# Fitting a minibinder to a patch of helices

An arginine, with its long greasy stem and positively charged tip, stands among leucines, valines and methionines on a mostly helical surface. That surface belongs to our target, a carboxypeptidase regulatory-like domain-containing protein from Phaeodactylibacter sp., shown here as what may be a single domain. Every structure and binding outcome below is a computed prediction, with no affinity measurement behind it.

Target: MKKIILFLIVFLATWAATGQQASLSGTILRPDGTALVGITVKLLDAQGQLVGATGVGGGGSYQFANLPAGQEYTVVPELQGQPLLDVSTLDMVLGARHILGLQLLDSPLKVLAADANLSNSLTTFDLVLIRQLILGMAGEFPVDWRFVRTTTQFQNPENPWMGVTGDSPSVLLEGDVSGFNFFALKIGDLSW

Starting binder: VNYTAETLRQIGEEMNSLFRRFGFDSGPTAPDAGKDAKRPDESFAEKEARFLAELREILKRYE

The binder has 63 residues and meets the target with two helices and nearby loops. Every residue we name with a higher number belongs to the target, including that arginine, Arg131. Each design edits the current lead, initially the starting binder, and is compared with it.

## 1. Position 16

What does Asn16→Tyr do in the binder's first helix?

Prediction: It impairs binding. Asn16 lies against the target's Arg131 and hydrogen-bonds to it. With tyrosine, the binder cannot be placed reliably, so we can only guess that the ring is too bulky to take over that role.

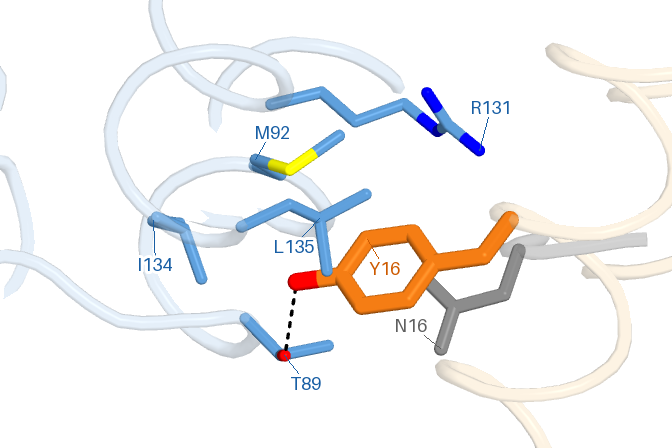
Asn16→Tyr is shown near the target's Met92, Arg131 and Leu135, with the old side chain gray, the new one orange and target residues blue. These views use one predicted model apiece and draw its polar contacts as dashes; the description keeps to bonds found in a majority of the models.

## 2. Positions 48 and 63

How about Glu48→Lys in the second helix, with Glu63→Met at the chain's end?

Prediction: This design comes out behind. Glu48 hydrogen-bonds to the target's Thr124, whereas lysine only grazes it and cannot accept a hydrogen bond through its side chain. Met63 sits more closely against Leu102, but Val1 loses Arg97. The lost bond is a plausible cost, though the edits are not separated.

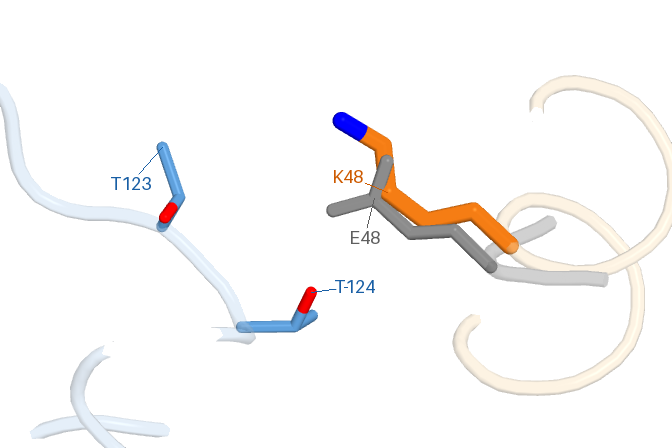
Glu48→Lys is shown with the target's Thr123 and Thr124.

## 3. Positions 1 and 51

What follows from Val1→Ser at the start of the chain and Phe51→His in the second helix?

Prediction: The pair destabilizes the complex. Val1 rests against the target's Arg97 and Gln103, and Phe51 against Thr124. Both replacements are more polar, which may weaken that packing, but the new arrangement is too uncertain to inspect.

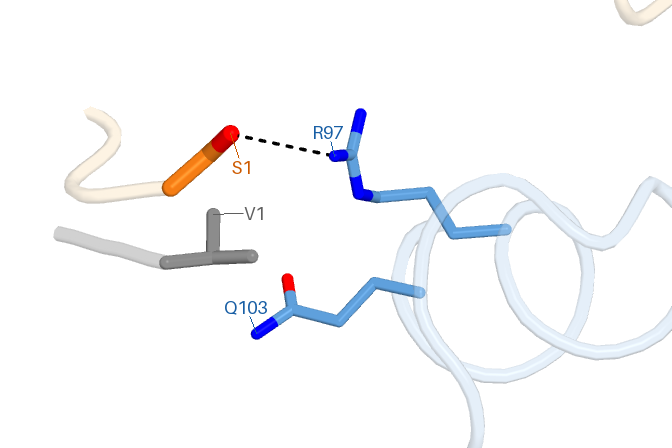
Val1→Ser appears beside the target's Arg97 and Gln103.

## 4. Position 60

What happens when Lys60→Glu reverses a charge late in the second helix?

Prediction: Binding improves, and this becomes the current lead. Lys60 has no lasting contact with the target, and Glu60 merely brushes Leu102. Nearby, however, the binder's Glu63 gains a salt bridge to Arg97. A more negative helix end probably suits that arginine.

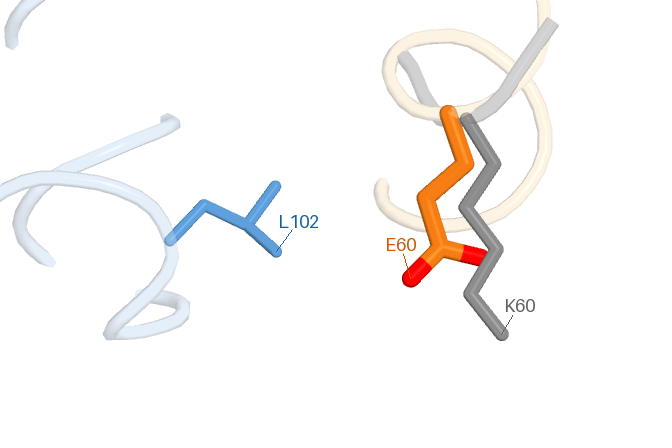
Lys60→Glu is shown with the target's Leu102.

## 5. Position 19

How does the first helix take Phe19→Lys?

Prediction: The result is a far poorer binder. Phe19 nestles among the target's Met92, Leu127, Val128 and Arg131. Lysine keeps only Arg131 of these and reaches Leu135, while the binder's Asp25 loses its salt bridge to Arg131. A charged chain seems a poor substitute for a ring in this greasy hollow.

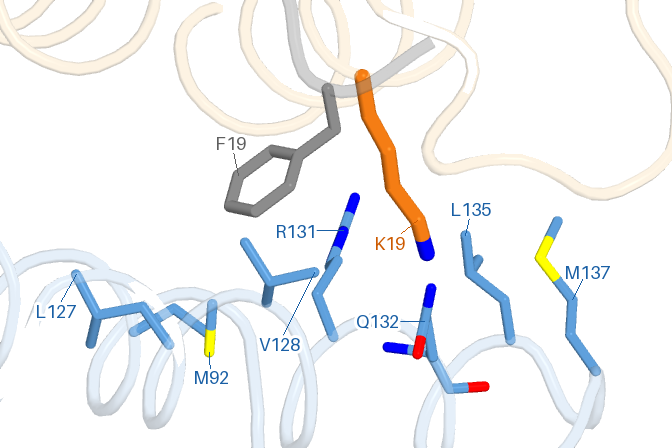
Phe19→Lys is shown among the target's Met92, Leu127, Val128, Arg131 and Leu135.

## 6. Positions 20 and 55

What about an edit in each helix, Arg20→Lys and Leu55→Phe?

Prediction: Together they are very harmful. Lys20 drops a close approach to the like-charged Arg131, which ought to be welcome, but Asn16 no longer lies against that arginine. Phe55 keeps Ala96 and loses Leu100, while Leu59 shifts from Ala96 to Val93. The ring may disturb the helix's seating, although neither edit is tested alone.

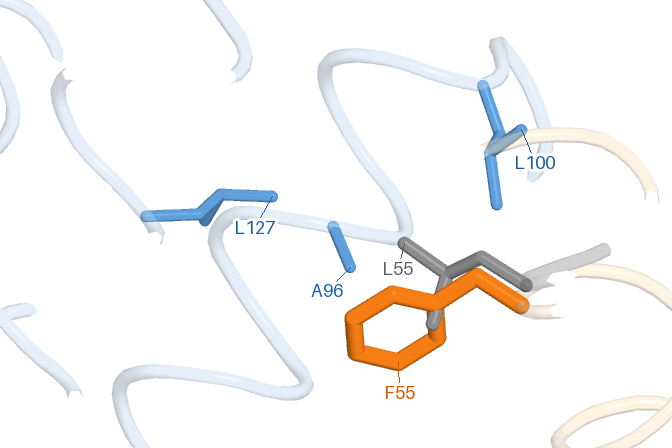
Leu55→Phe is shown with the target's Ala96, Leu100 and Leu127.

## 7. Positions 28 and 63

Where do two loop edits, Pro28→Ser and Glu63→Asp, leave us?

Prediction: They stabilize the complex, and both join the current lead. Neither proline nor serine at 28 engages the target, and the shorter Asp63 keeps the salt bridge to Arg97. The contacts do not explain the gain.

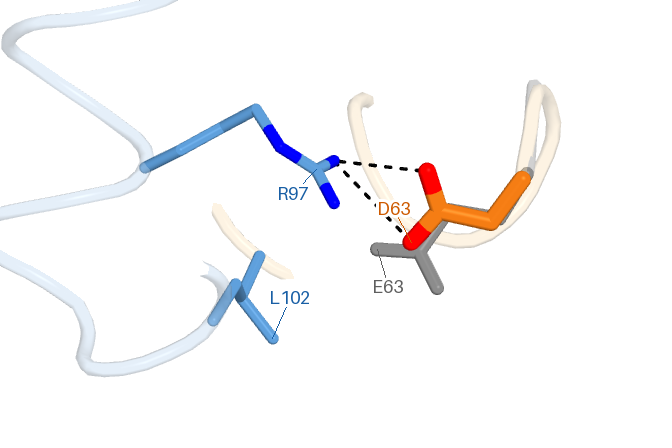
Glu63→Asp appears with the target's Arg97 and Leu102.

## 8. Positions 18 and 24

What comes of Leu18→Ala in the first helix and Phe24→Tyr in the following loop?

Prediction: This design comes out ahead and becomes the current lead. Position 18 stays clear of the target, and Tyr24 lies against Val128 as phenylalanine did. Asp25 gains contact with Met137, while Leu55 eases away from Ala96 and Leu100. The loop may sit better, but we cannot credit either edit alone.

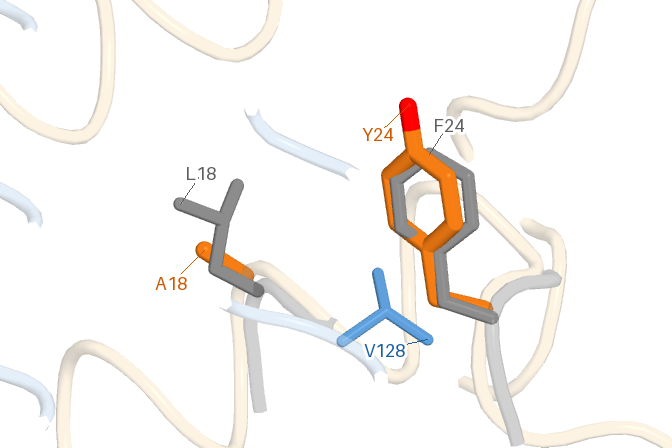
Phe24→Tyr and Leu18→Ala are shown with the target's Val128.

## 9. Positions 52 and 63

How does Leu52→Tyr in the second helix fare alongside Asp63→Glu?

Prediction: Binding is sharply impaired. Tyr52 keeps leucine's contacts with the target's Leu100 and Thr124, adds Ile99, and hydrogen-bonds to Thr124, including its backbone. Glu63, meanwhile, only skims Arg97, and the salt bridge is gone. Since an earlier lead carries Glu63, the tyrosine is also suspect, although its contacts reveal no fault.

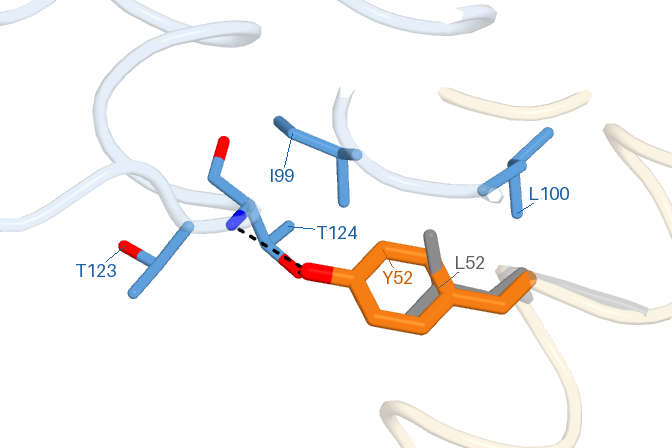
Leu52→Tyr is shown with the target's Ile99, Leu100, Thr123 and Thr124.

## 10. Positions 19 and 24

Suppose one ring grows and another goes, through Phe19→Trp and Tyr24→Thr?

Prediction: The complex is strongly destabilized. Trp19 retains the target's Met92, Leu127 and Arg131, but neither it nor Thr24 holds Val128. Met15 also leaves Met92, and Asp25 loses both its salt bridge and Met137. Tryptophan may crowd the hollow, threonine may be too short, or both.

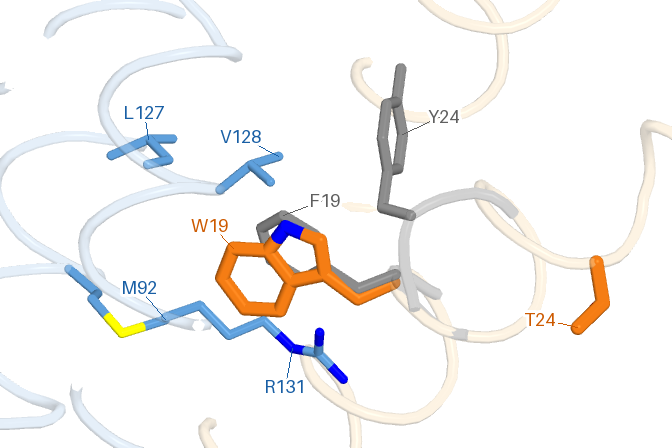
Phe19→Trp and Tyr24→Thr are shown with the target's Met92, Leu127, Val128 and Arg131.

## 11. Positions 25 and 60

What if Asp25→Ser and Glu60→Ala remove two negative charges?

Prediction: We get a poorer binder. In the loop, Ser25 offers the target's Arg131 a hydrogen bond in place of a salt bridge and gives up Met137. Ala60 loses the contact Glu60 has by now made with Leu102, and Leu59 slips off Ala96 and Arg97. Acids appear to suit the neighborhood of both arginines.

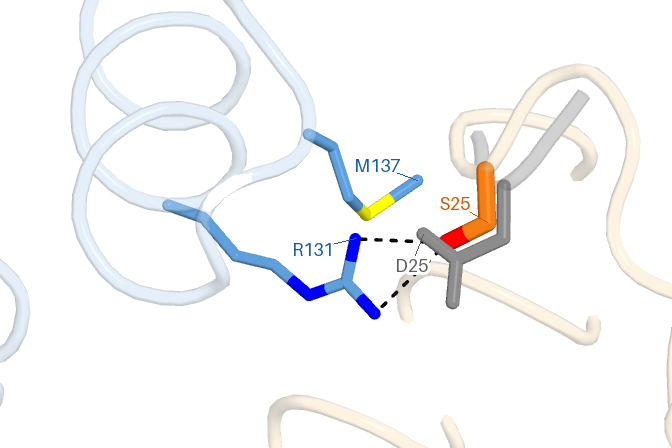
Asp25→Ser appears beside the target's Arg131 and Met137.

## 12. Positions 3 and 60

What is the effect of Tyr3→Gln in the opening loop, together with Glu60→Ser?

Prediction: This design falls far behind. Tyr3 sets its ring against the target's Val93 and hydrogen-bonds to Arg97, and glutamine does neither. Ser60 loses Leu102. The previous design also gives up Glu60 at a smaller cost, which suggests, without isolating it, that Tyr3 matters.

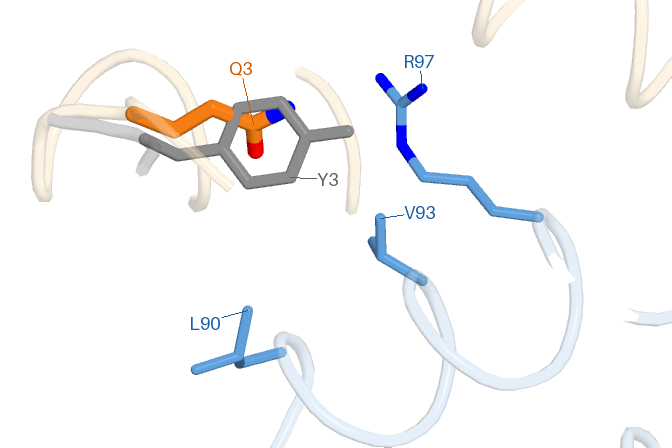
Tyr3→Gln is shown with the target's Leu90, Val93 and Arg97.

## 13. Positions 48 and 59

How does the second helix respond to Glu48→Lys combined with Leu59→Val?

Prediction: The combination is severely harmful. Lys48 again forfeits the hydrogen bond to the target's Thr124. Val59 still touches Arg97 and Leu102 but no longer reaches Ala96. Valine is shorter than leucine and less comfortable in a helix, so it may add to the cost. New contacts from Ile11 and Met15 to Val93 do not compensate.

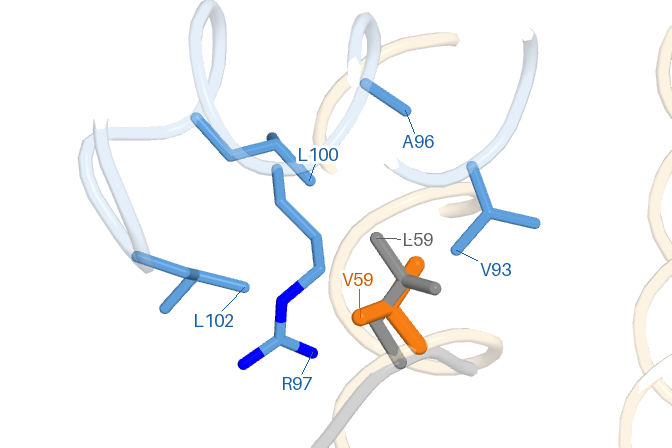
Leu59→Val is shown among the target's Val93, Ala96, Arg97, Leu100 and Leu102.

## 14. Position 19

What does a negative charge do in the first helix, with Phe19→Glu?

Prediction: It greatly impairs binding. Glu19 forms a salt bridge to the target's Arg131, but Asp25 loses its own, and position 19 abandons Met92, Leu127 and Val128. Leu8 and Met15 also lose Thr89 and Met92, respectively. With either charge faring badly alone, hydrophobic fit seems to be what counts here.

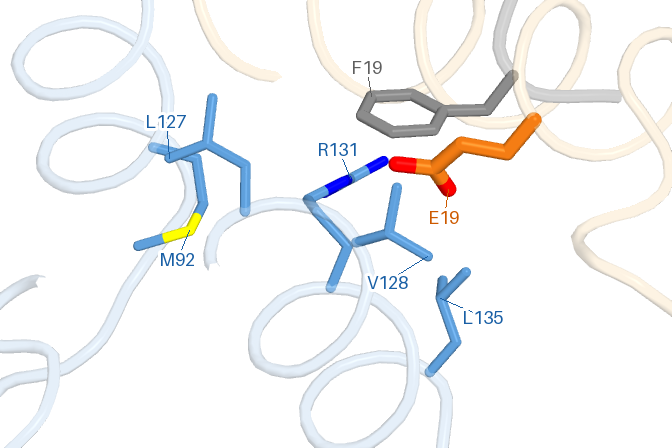
Phe19→Glu is shown among the target's Met92, Leu127, Val128, Arg131 and Leu135.

## 15. Positions 56 and 59

And Arg56→Leu with Leu59→Ala, on neighboring turns of the second helix?

Prediction: They make a much poorer binder. Arg56 lies along the target's Leu100 and hydrogen-bonds to its backbone, a bond leucine's side chain cannot make. Alanine has little reach with which to cover Ala96, Arg97 and Leu102 as Leu59 does. No dependable bound arrangement emerges, so these explanations remain inferences.

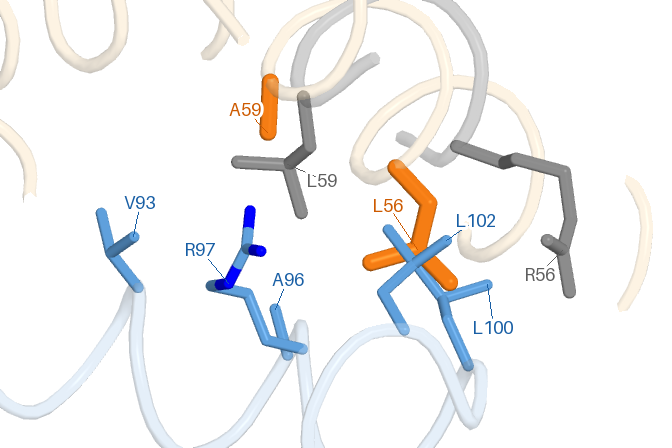
Arg56→Leu and Leu59→Ala are overlaid on the earlier design's pose, near the target's Ala96, Arg97, Leu100 and Leu102.

## 16. Position 8

What does Leu8→Thr do early in the first helix?

Prediction: It destabilizes the complex. Threonine touches the target's Thr89 and Leu90 just as leucine does, and Ile11 and Met15 gain Val93, so the contacts alone do not explain the result. Threonine may bury less greasy surface or support the helix less well.

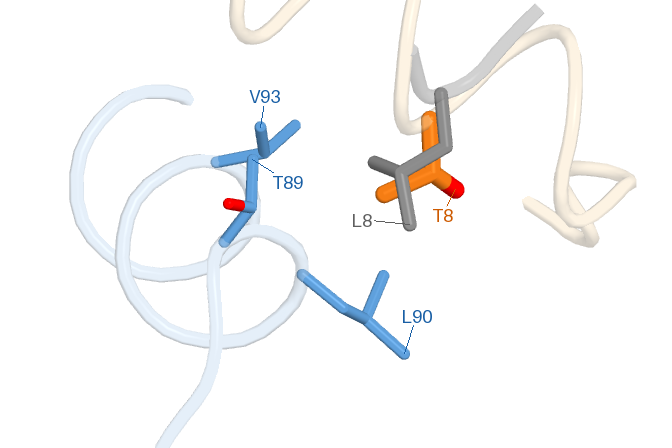
Leu8→Thr appears with the target's Thr89, Leu90 and Val93.

## 17. Positions 8 and 55

How do Leu8→Tyr and Leu55→Val work together across the two helices?

Prediction: They come out far behind. Tyr8 keeps the target's Leu90 but trades Thr89 for Val93. Val55 settles against Leu100, which Leu55 only grazes, yet Leu59 loses Ala96 and Arg97, and Glu60 loses Leu102. Either edit might be unseating the second helix.

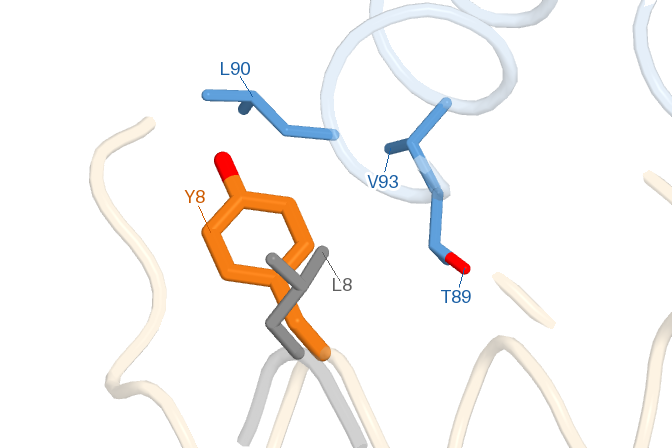
Leu8→Tyr is shown with the target's Thr89, Leu90 and Val93.

## What this target wants

Design 8 is the best overall, a far better predicted binder than the start, with a confidently modelled interface. It carries Leu18→Ala, Phe24→Tyr, Pro28→Ser, Lys60→Glu and Glu63→Asp.

Final binder: VNYTAETLRQIGEEMNSAFRRFGYDSGSTAPDAGKDAKRPDESFAEKEARFLAELREILERYD

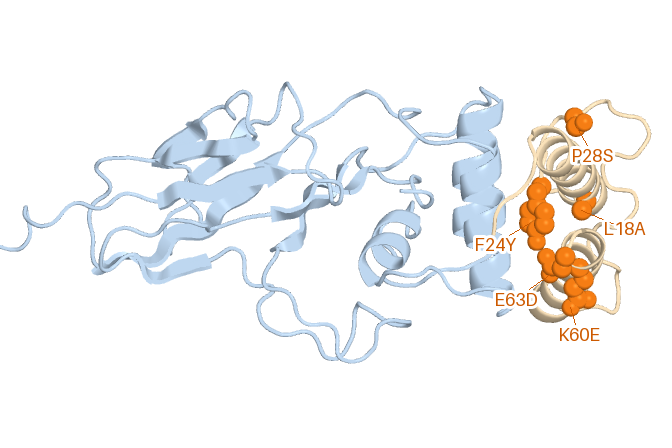
The final complex is shown with the target pale blue, the binder pale orange and the side chains that differ from the start as orange spheres.

The predictions favor a hydrophobic center: phenylalanine at binder position 19, supported by Met15 against the target's Met92 and an aromatic ring at 24 against Val128. They favor leucine at 8, beside Thr89 and Leu90, and at 52 and 59, along the stretch from Ala96 to Leu102.

Around that center, they favor partners for the target's arginines: Asn16 and Asp25 for Arg131, and Tyr3 and Asp63 for Arg97, with Glu60 nearby. Glu48 and Arg56 add hydrogen bonds to Thr124 and the Leu100 backbone. The evidence is firmest at 8, 16, 19 and 60, where edits are tested alone.

The predictions argue against charge at 19, tyrosine at 16 and threonine at 8 and, less directly, against lysine at 48, bigger rings at 52 or 55 and shorter side chains at 59. A new salt bridge or hydrogen bond does not guarantee better predicted binding, particularly when an existing one is lost along the way.